Side-chain recognition between a minibinder and 6-carboxy-5,6,7,8-tetrahydropterin synthase

The target was bacterial 6-carboxy-5,6,7,8-tetrahydropterin synthase.

Target sequence: MIQVTKRVEFCAAHRYANPRWSEEENRRVFGKCGNVHGHNYILEVTVEGEPSPDTGMVMDLKALKDLIIEAVVDRFDHKDLNQDVPYFKEKNPTPENLAVVIWELLEARLEGRQGHRLHRIRLHENGSFFVDYYGEHAGHAERI

Starting binder sequence: GLKKAVKELIKAYKKYISENGKDQPELVKILEPYYKNADKATKRQIQRLKIFLIFYKDDIKQAGKLSPRLAKTFDALIKALEKELKQ

Folding the sequences together gives this model.
Amino acid sequence: MIQVTKRVEFCAAHRYANPRWSEEENRRVFGKCGNVHGHNYILEVTVEGEPSPDTGMVMDLKALKDLIIEAVVDRFDHKDLNQDVPYFKEKNPTPENLAVVIWELLEARLEGRQGHRLHRIRLHENGSFFVDYYGEHAGHAERI
Amino acid sequence: GLKKAVKELIKAYKKYISENGKDQPELVKILEPYYKNADKATKRQIQRLKIFLIFYKDDIKQAGKLSPRLAKTFDALIKALEKELKQ
């Protein structure tokens, strides 16, 4: 099995809050993250498979790039994640929650394709912090 | 319940597409297993469908094709999925 990774960038703004908490409790728990702030995210999408004997590729890299842009980047880039992305109206747009959403958006686009599968999402929020998500293999490997 | 909400969205979407489109919707193919196997859906499968529907509804809205009636069936199913996730 060969792993290929495509790296893309997008920028977005967000903030963290729990609406059930007081202003004081939110300030104590989230600190500066309670204010609107932005990141230049770096998204790495890794797919795994065997190179086609016909092409030598696990997946066409242009097709992978276009899929990531259409499924993910176009939804988040230059957005306020709390206001502009419907899913984050009820969940904090943390890199952990972003990684889960990104995985599901990409998995839906990769469904029915042969010879490769989504292996890992790596989402960098900044130069010192990233999240890895490999999916939940039991839940993702099984269709209802 | 969940099975009824899936059925109502499938019905509403088929009617909307038949009145306004020429292609069979991929949404029906995604929803049919949840209609047939609603009682066996795991919380992970339910969360996956919820995420998909939220973004799929928004895509239809941005394309200018989301009627108020169709929107109500999306919202009913999303709400039913949220209820299942809280159990």

All structures and binding outcomes here were computed, and none rests on an experimental measurement.

1. The first mutant combined Q47H, I54T and F55Y in binder helix 3. Q47 had hydrogen-bonded to target Y87, I54 had rested on target P86 and Y87, and F55 had nestled among target R75, F76, V85, Y87, V101 and L105. The mutant was predicted to bind far less tightly than the starting design, which remained the incumbent. No reliable binding geometry emerged. Added polarity probably suited this largely nonpolar patch poorly, though no single substitution could be blamed.

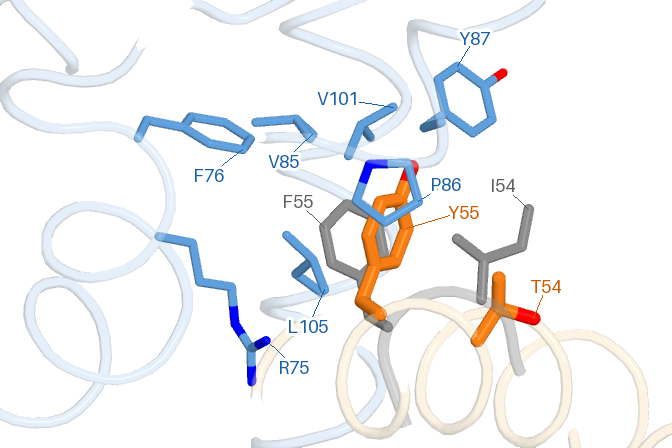
F55Y and I54T are shown with old side chains in gray, new ones in orange, and target R75, F76, V85, P86, Y87, V101 and L105 in blue. In every panel, a dashed line is a polar contact in that particular model; only those that persist from model to model count as bonds in the text.

2. Q47E, R48N and D58E also altered helix 3. Q47 had bonded to target Y87, R48 had formed salt bridges with target E104 and E111 while near the like-charged target R143, and D58 had touched target P86. Following these substitutions, predicted binding was enhanced, and the mutant became the incumbent. E47 kept the hydrogen bond, packed against target Y87 and paired with target K91, while N48 hydrogen-bonded to target E104. E58 only grazed target P86, and binder I51 gained contact with target V101. The new ion pair and relief of repulsion may both have helped.

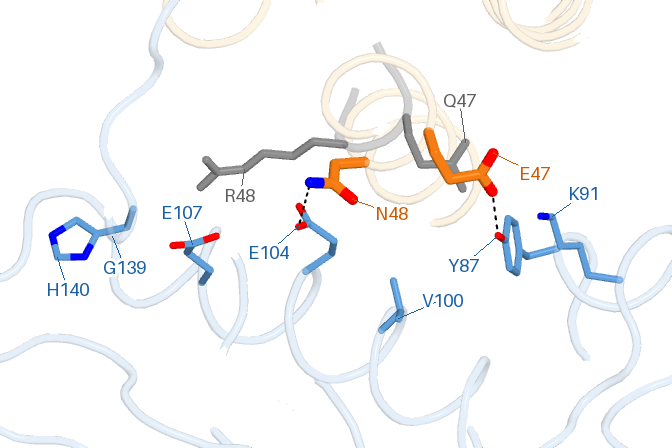
R48N and Q47E are shown with target residues including Y87, K91 and E104.

3. E47Y replaced the glutamate that engaged target Y87 and K91. Carrying it, the modelled complex appeared far less stable than the incumbent's. The binder could not be placed with confidence. Tyrosine lacks the charge to pair with lysine, and its ring may have been too bulky here.

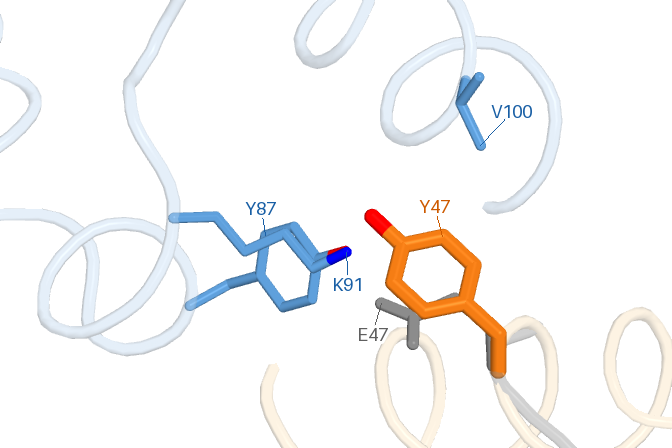
E47Y is overlaid on the earlier pose, beside target Y87, K91 and V100.

4. E58M removed a helix 3 carboxylate that only brushed target P86. Relative to the incumbent, it greatly weakened the predicted association and left no dependable pose. So slight an original contact did not explain the loss.

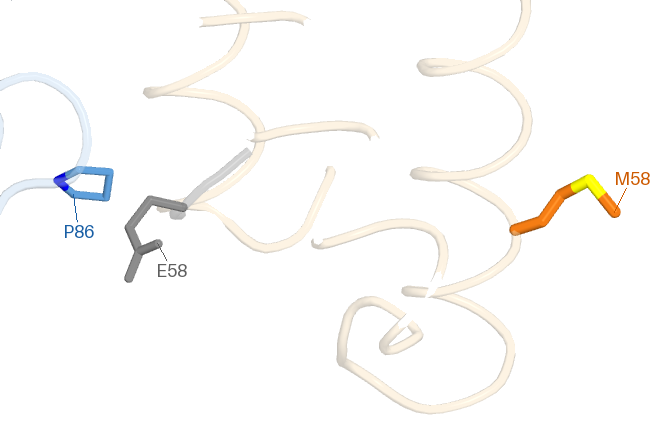
E58M is overlaid on the earlier pose, beside target P86.

5. F52L shrank a helix 3 residue that lay against target A108. By prediction, this mutant probably bound better than the incumbent, and it was carried forward. L52 touched both E104 and A108 of the target, and binder E58 settled onto target P86. A branched aliphatic group may have fitted the target helix more closely than a flat ring.

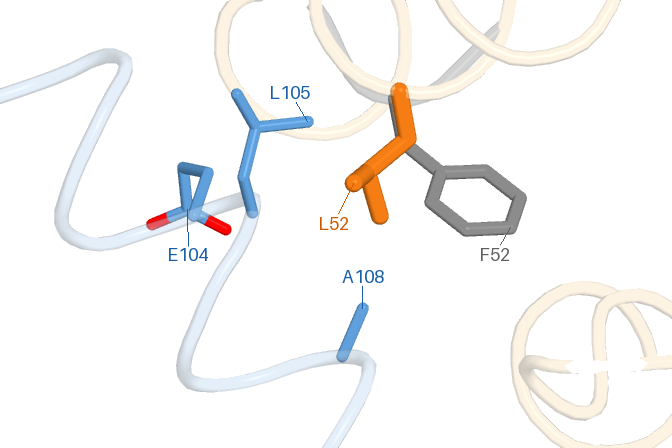
F52L is shown with target E104, L105 and A108.

6. A41F changed a loop residue that skimmed target I144, and I54Y changed one that covered target P86 and Y87. Introduced together, they left predicted affinity roughly conserved, and the incumbent stayed. Y54 kept both partners, F41 found no lasting one, and binder P33, Y34 and Q45 lost contact with target I144. Position 54 apparently had room for a ring, and the I144 contacts may have mattered little.

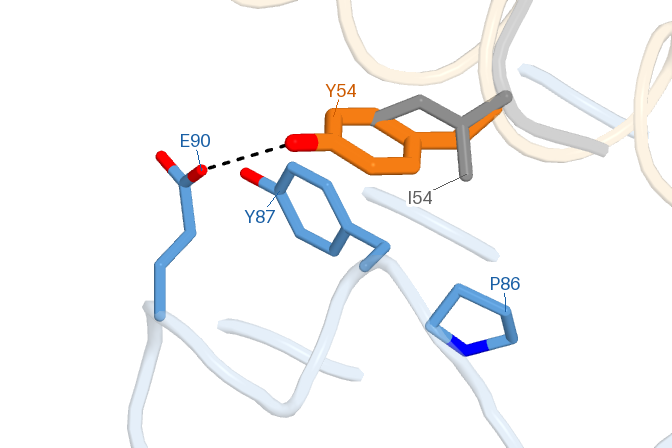
I54Y is shown with target P86, Y87 and E90.

7. Y34I, I51A and D59P came together. Y34, in helix 2, had touched target I144. In helix 3, I51 had lain against target Y87, V101 and E104, and D59 had paired with target R75. The mutant was predicted to bind far less tightly than the incumbent, with no credible pose. Alanine could have left a cavity, while proline removed a charge and may have distorted the helix.

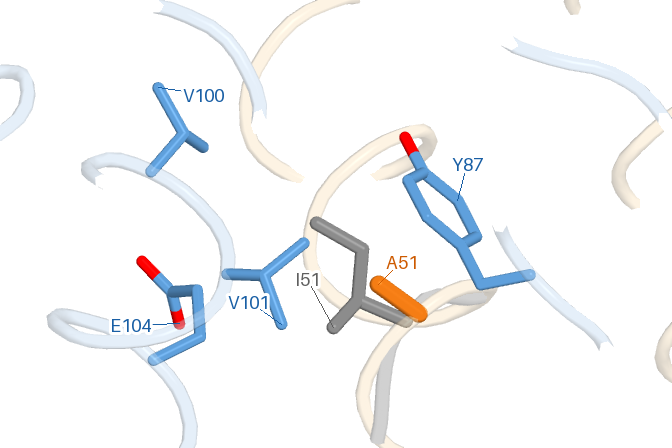
I51A is overlaid on the earlier pose, beside target Y87, V100, V101 and E104.

8. L52F, I54G and E58D replaced the leucine on target E104 and A108, the isoleucine on target P86 and Y87, and the glutamate on target P86. Following these substitutions, computed binding was sharply reduced, and the new contacts were uncertain. Positions 52 and 58 had merely regained their starting residues, so suspicion fell on the glycine, which offers no side chain for packing and tends to destabilize helices.

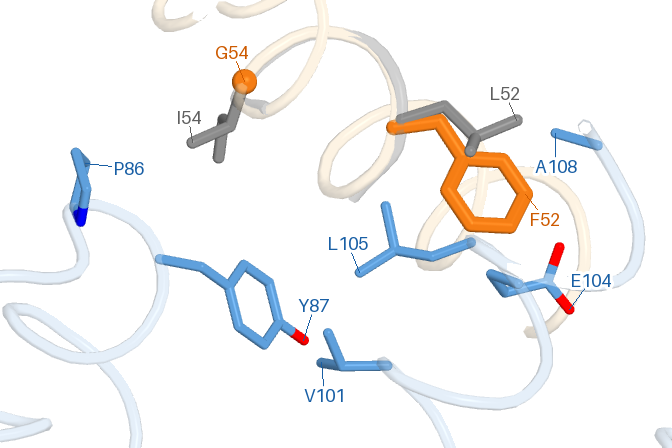
L52F and I54G are overlaid on the earlier pose, beside target P86, Y87, V101, E104, L105 and A108.

9. E47K reversed the charge facing target K91, and I51L reshaped the residue against target Y87, V101 and E104. Carrying both, the modelled complex appeared much less stable than the incumbent's and had no well-defined arrangement. Repulsion between the lysines was a plausible cause, although leucine's different branching might also have fitted poorly.

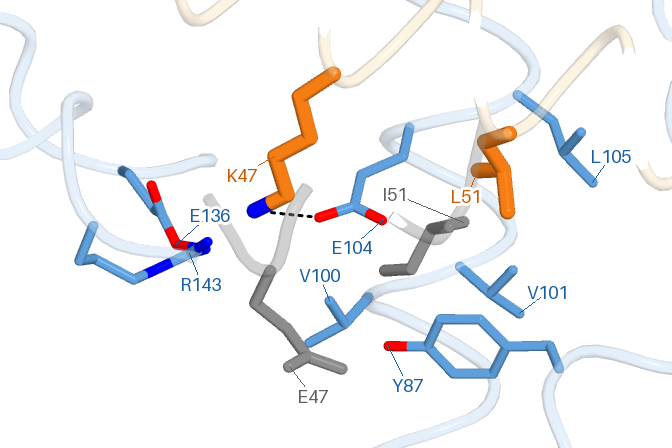
I51L and E47K are shown with target residues including Y87, V101 and E104.

10. Y34W enlarged the helix 2 ring that touched target I144. Relative to the incumbent, it did not appreciably alter the predicted association and was not retained. W34 kept that contact, binder R44 gained a salt bridge to target E136, and binder E82 no longer lay near the like-charged target E90. Either aromatic side chain seemed adequate.

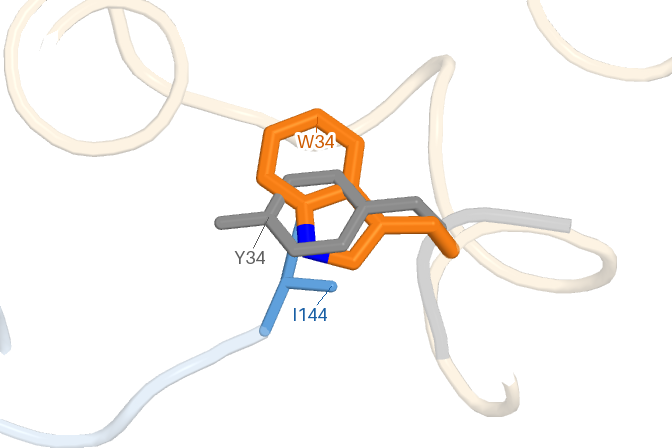
Y34W is shown with target I144.

11. Y34M, K50N and E58M changed the tyrosine on target I144, a helix 3 lysine paired with target E90, and the glutamate on target P86. In the prediction, the mutant probably bound far worse than the incumbent, and its placement was unresolved. E58M had been damaging alone and may have sufficed, with the loss of the lysine's charge possibly adding to the cost.

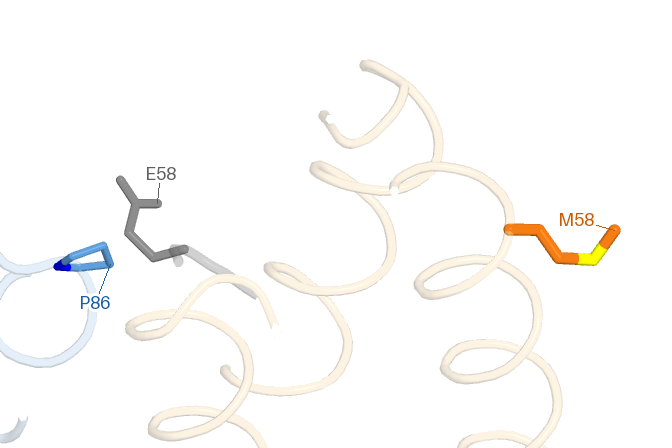
E58M is superposed on the earlier pose, next to target P86.

12. P25E replaced a helix 2 proline with no persistent target contact. Introduced into the binder, it severely compromised predicted affinity. E25 likewise found no steady partner, and binder E82 lost its unfavorable proximity to target E90, so the contacts gave no explanation. Proline may have helped shape the start of its helix.

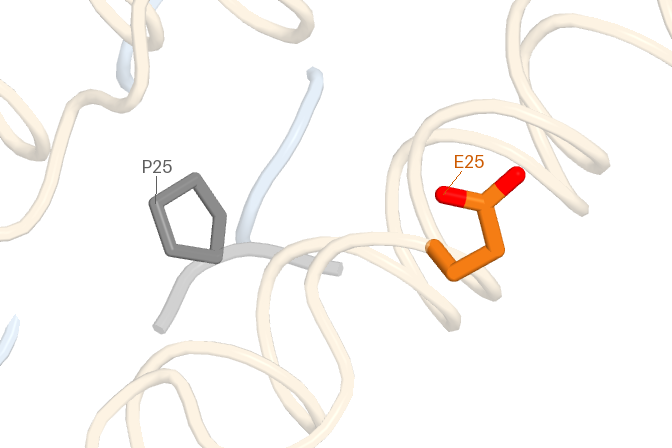
P25E is shown with the old binder laid onto the new pose and no target residue close enough to draw.

13. F55T removed the ring surrounded by target R75, F76, V85, Y87, V101 and L105. The mutant was expected to bind far less tightly than the incumbent, and no trustworthy pose was found. Small, polar threonine presumably could not fill this mostly hydrophobic pocket.

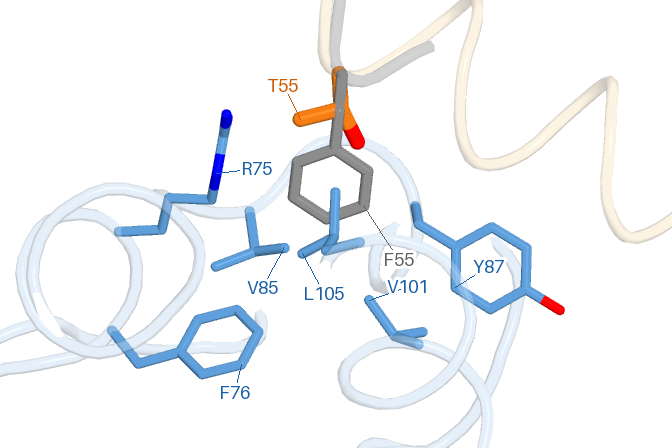
F55T is shown with target R75, F76, V85, Y87, V101 and L105.

14. P33L, E47W and L52W replaced a helix 2 proline on target I144, the glutamate at target Y87 and K91, and the leucine on target E104 and A108. Following these substitutions, predicted binding was greatly reduced, and no contacts could be assigned securely. Either tryptophan could have crowded the interface, consistent with the poorer showing of other rings at positions 47 and 52.

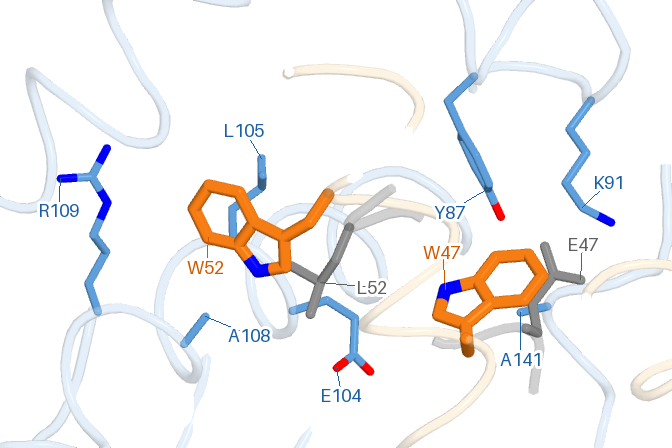
E47W and L52W are shown with target residues including Y87, K91, E104 and A108.

15. Q45V, L52N and F55E altered helix 3 residues that had met, respectively, target I144, target E104 and A108, and the hydrophobic pocket. Carrying them, the computed complex appeared far less stable than the incumbent's and lacked a convincing geometry. Burying a carboxylate at position 55 was probably costly, and asparagine at 52 offered less nonpolar surface.

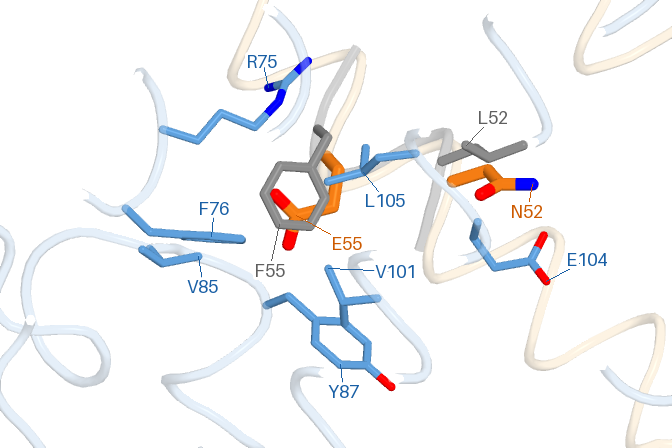
F55E and L52N are overlaid on the earlier pose, beside target R75, F76, V85, Y87, V101, E104 and L105.

16. P33K replaced the proline on target I144, and L53A trimmed a helix 3 residue with no lasting target contact. Relative to the incumbent, the pair strengthened the predicted association, and both were kept. K33 formed a salt bridge with target E111, A53 remained without a partner, and binder Q45 lost contact with target I144. The ion pair was a plausible contributor, but removing a helical proline or shortening residue 53 might also have helped.

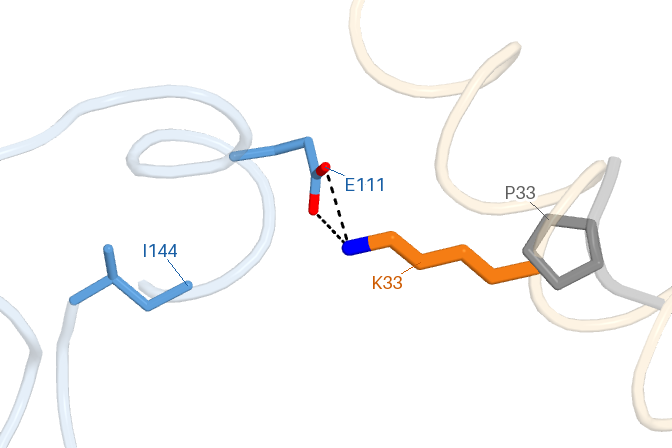
P33K is shown with target E111 and I144.

17. T42N changed a loop residue that grazed target E136, and E47Q neutralized the glutamate engaging target Y87 and K91. As modelled, the mutant probably bound worse than the incumbent. N42 just reached target A141, Q47 made only glancing contact with target Y87 and K91, and binder K33 gained contact with target I144. The lost hydrogen bond and salt bridge at position 47 offered the likeliest explanation.

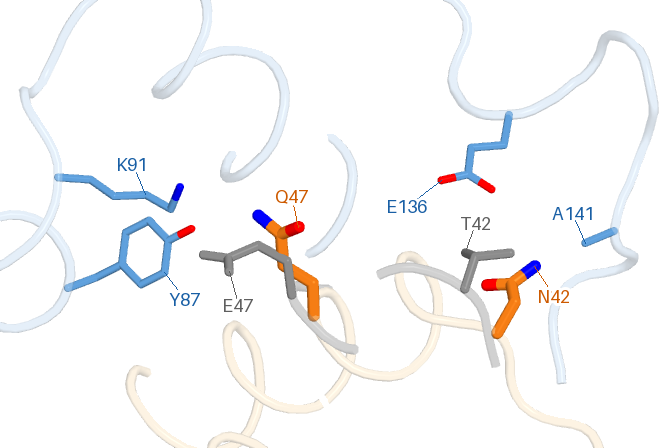
E47Q and T42N are shown with target Y87, K91, E136 and A141.

The best design in the series was mutant 16, which carried P33K, Q47E, N48 in place of R48, F52L, L53A and D58E. It was predicted to bind far better than the start, through a confidently modelled interface.

Final binder sequence: GLKKAVKELIKAYKKYISENGKDQPELVKILEKYYKNADKATKRQIENLKILAIFYKEDIKQAGKLSPRLAKTFDALIKALEKELKQ

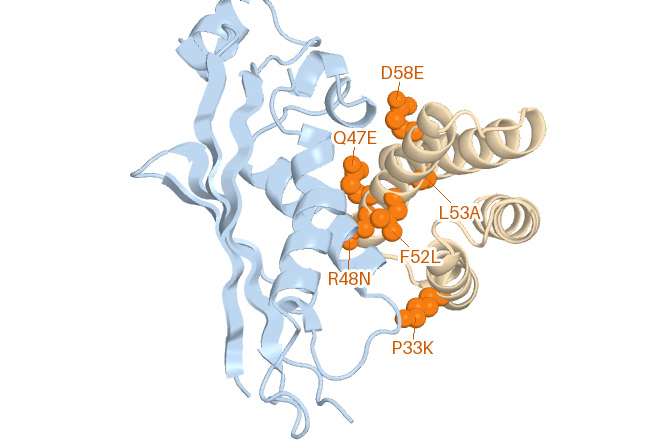
The final complex is shown with the target in pale blue, the binder in pale orange, and side chains that differ from the start as orange spheres.

The predictions favored an interface carried by a hydrophobic face of binder helix 3. F55 filled the pocket around target F76, V101 and L105, I51 lay against target Y87 and V101, and leucine suited position 52 better than phenylalanine. Position 54 appeared to need a substantial side chain, isoleucine or tyrosine, over target P86 and Y87.

Around that core, the predictions favored complementary polar groups, most clearly glutamate at 47 for target Y87 and K91. Binder N48 hydrogen-bonded to target E104 and E136, while binder K33, K50 and D59 paired with target E111, E90 and R75, respectively, although none of these was tested alone. Binder P25 and E58 were worth keeping, for reasons their contacts did not reveal. The changes to avoid were a small or polar residue at 55, a ring or loss of negative charge at 47 and, on the evidence of combined substitutions only, glycine or proline in helix 3.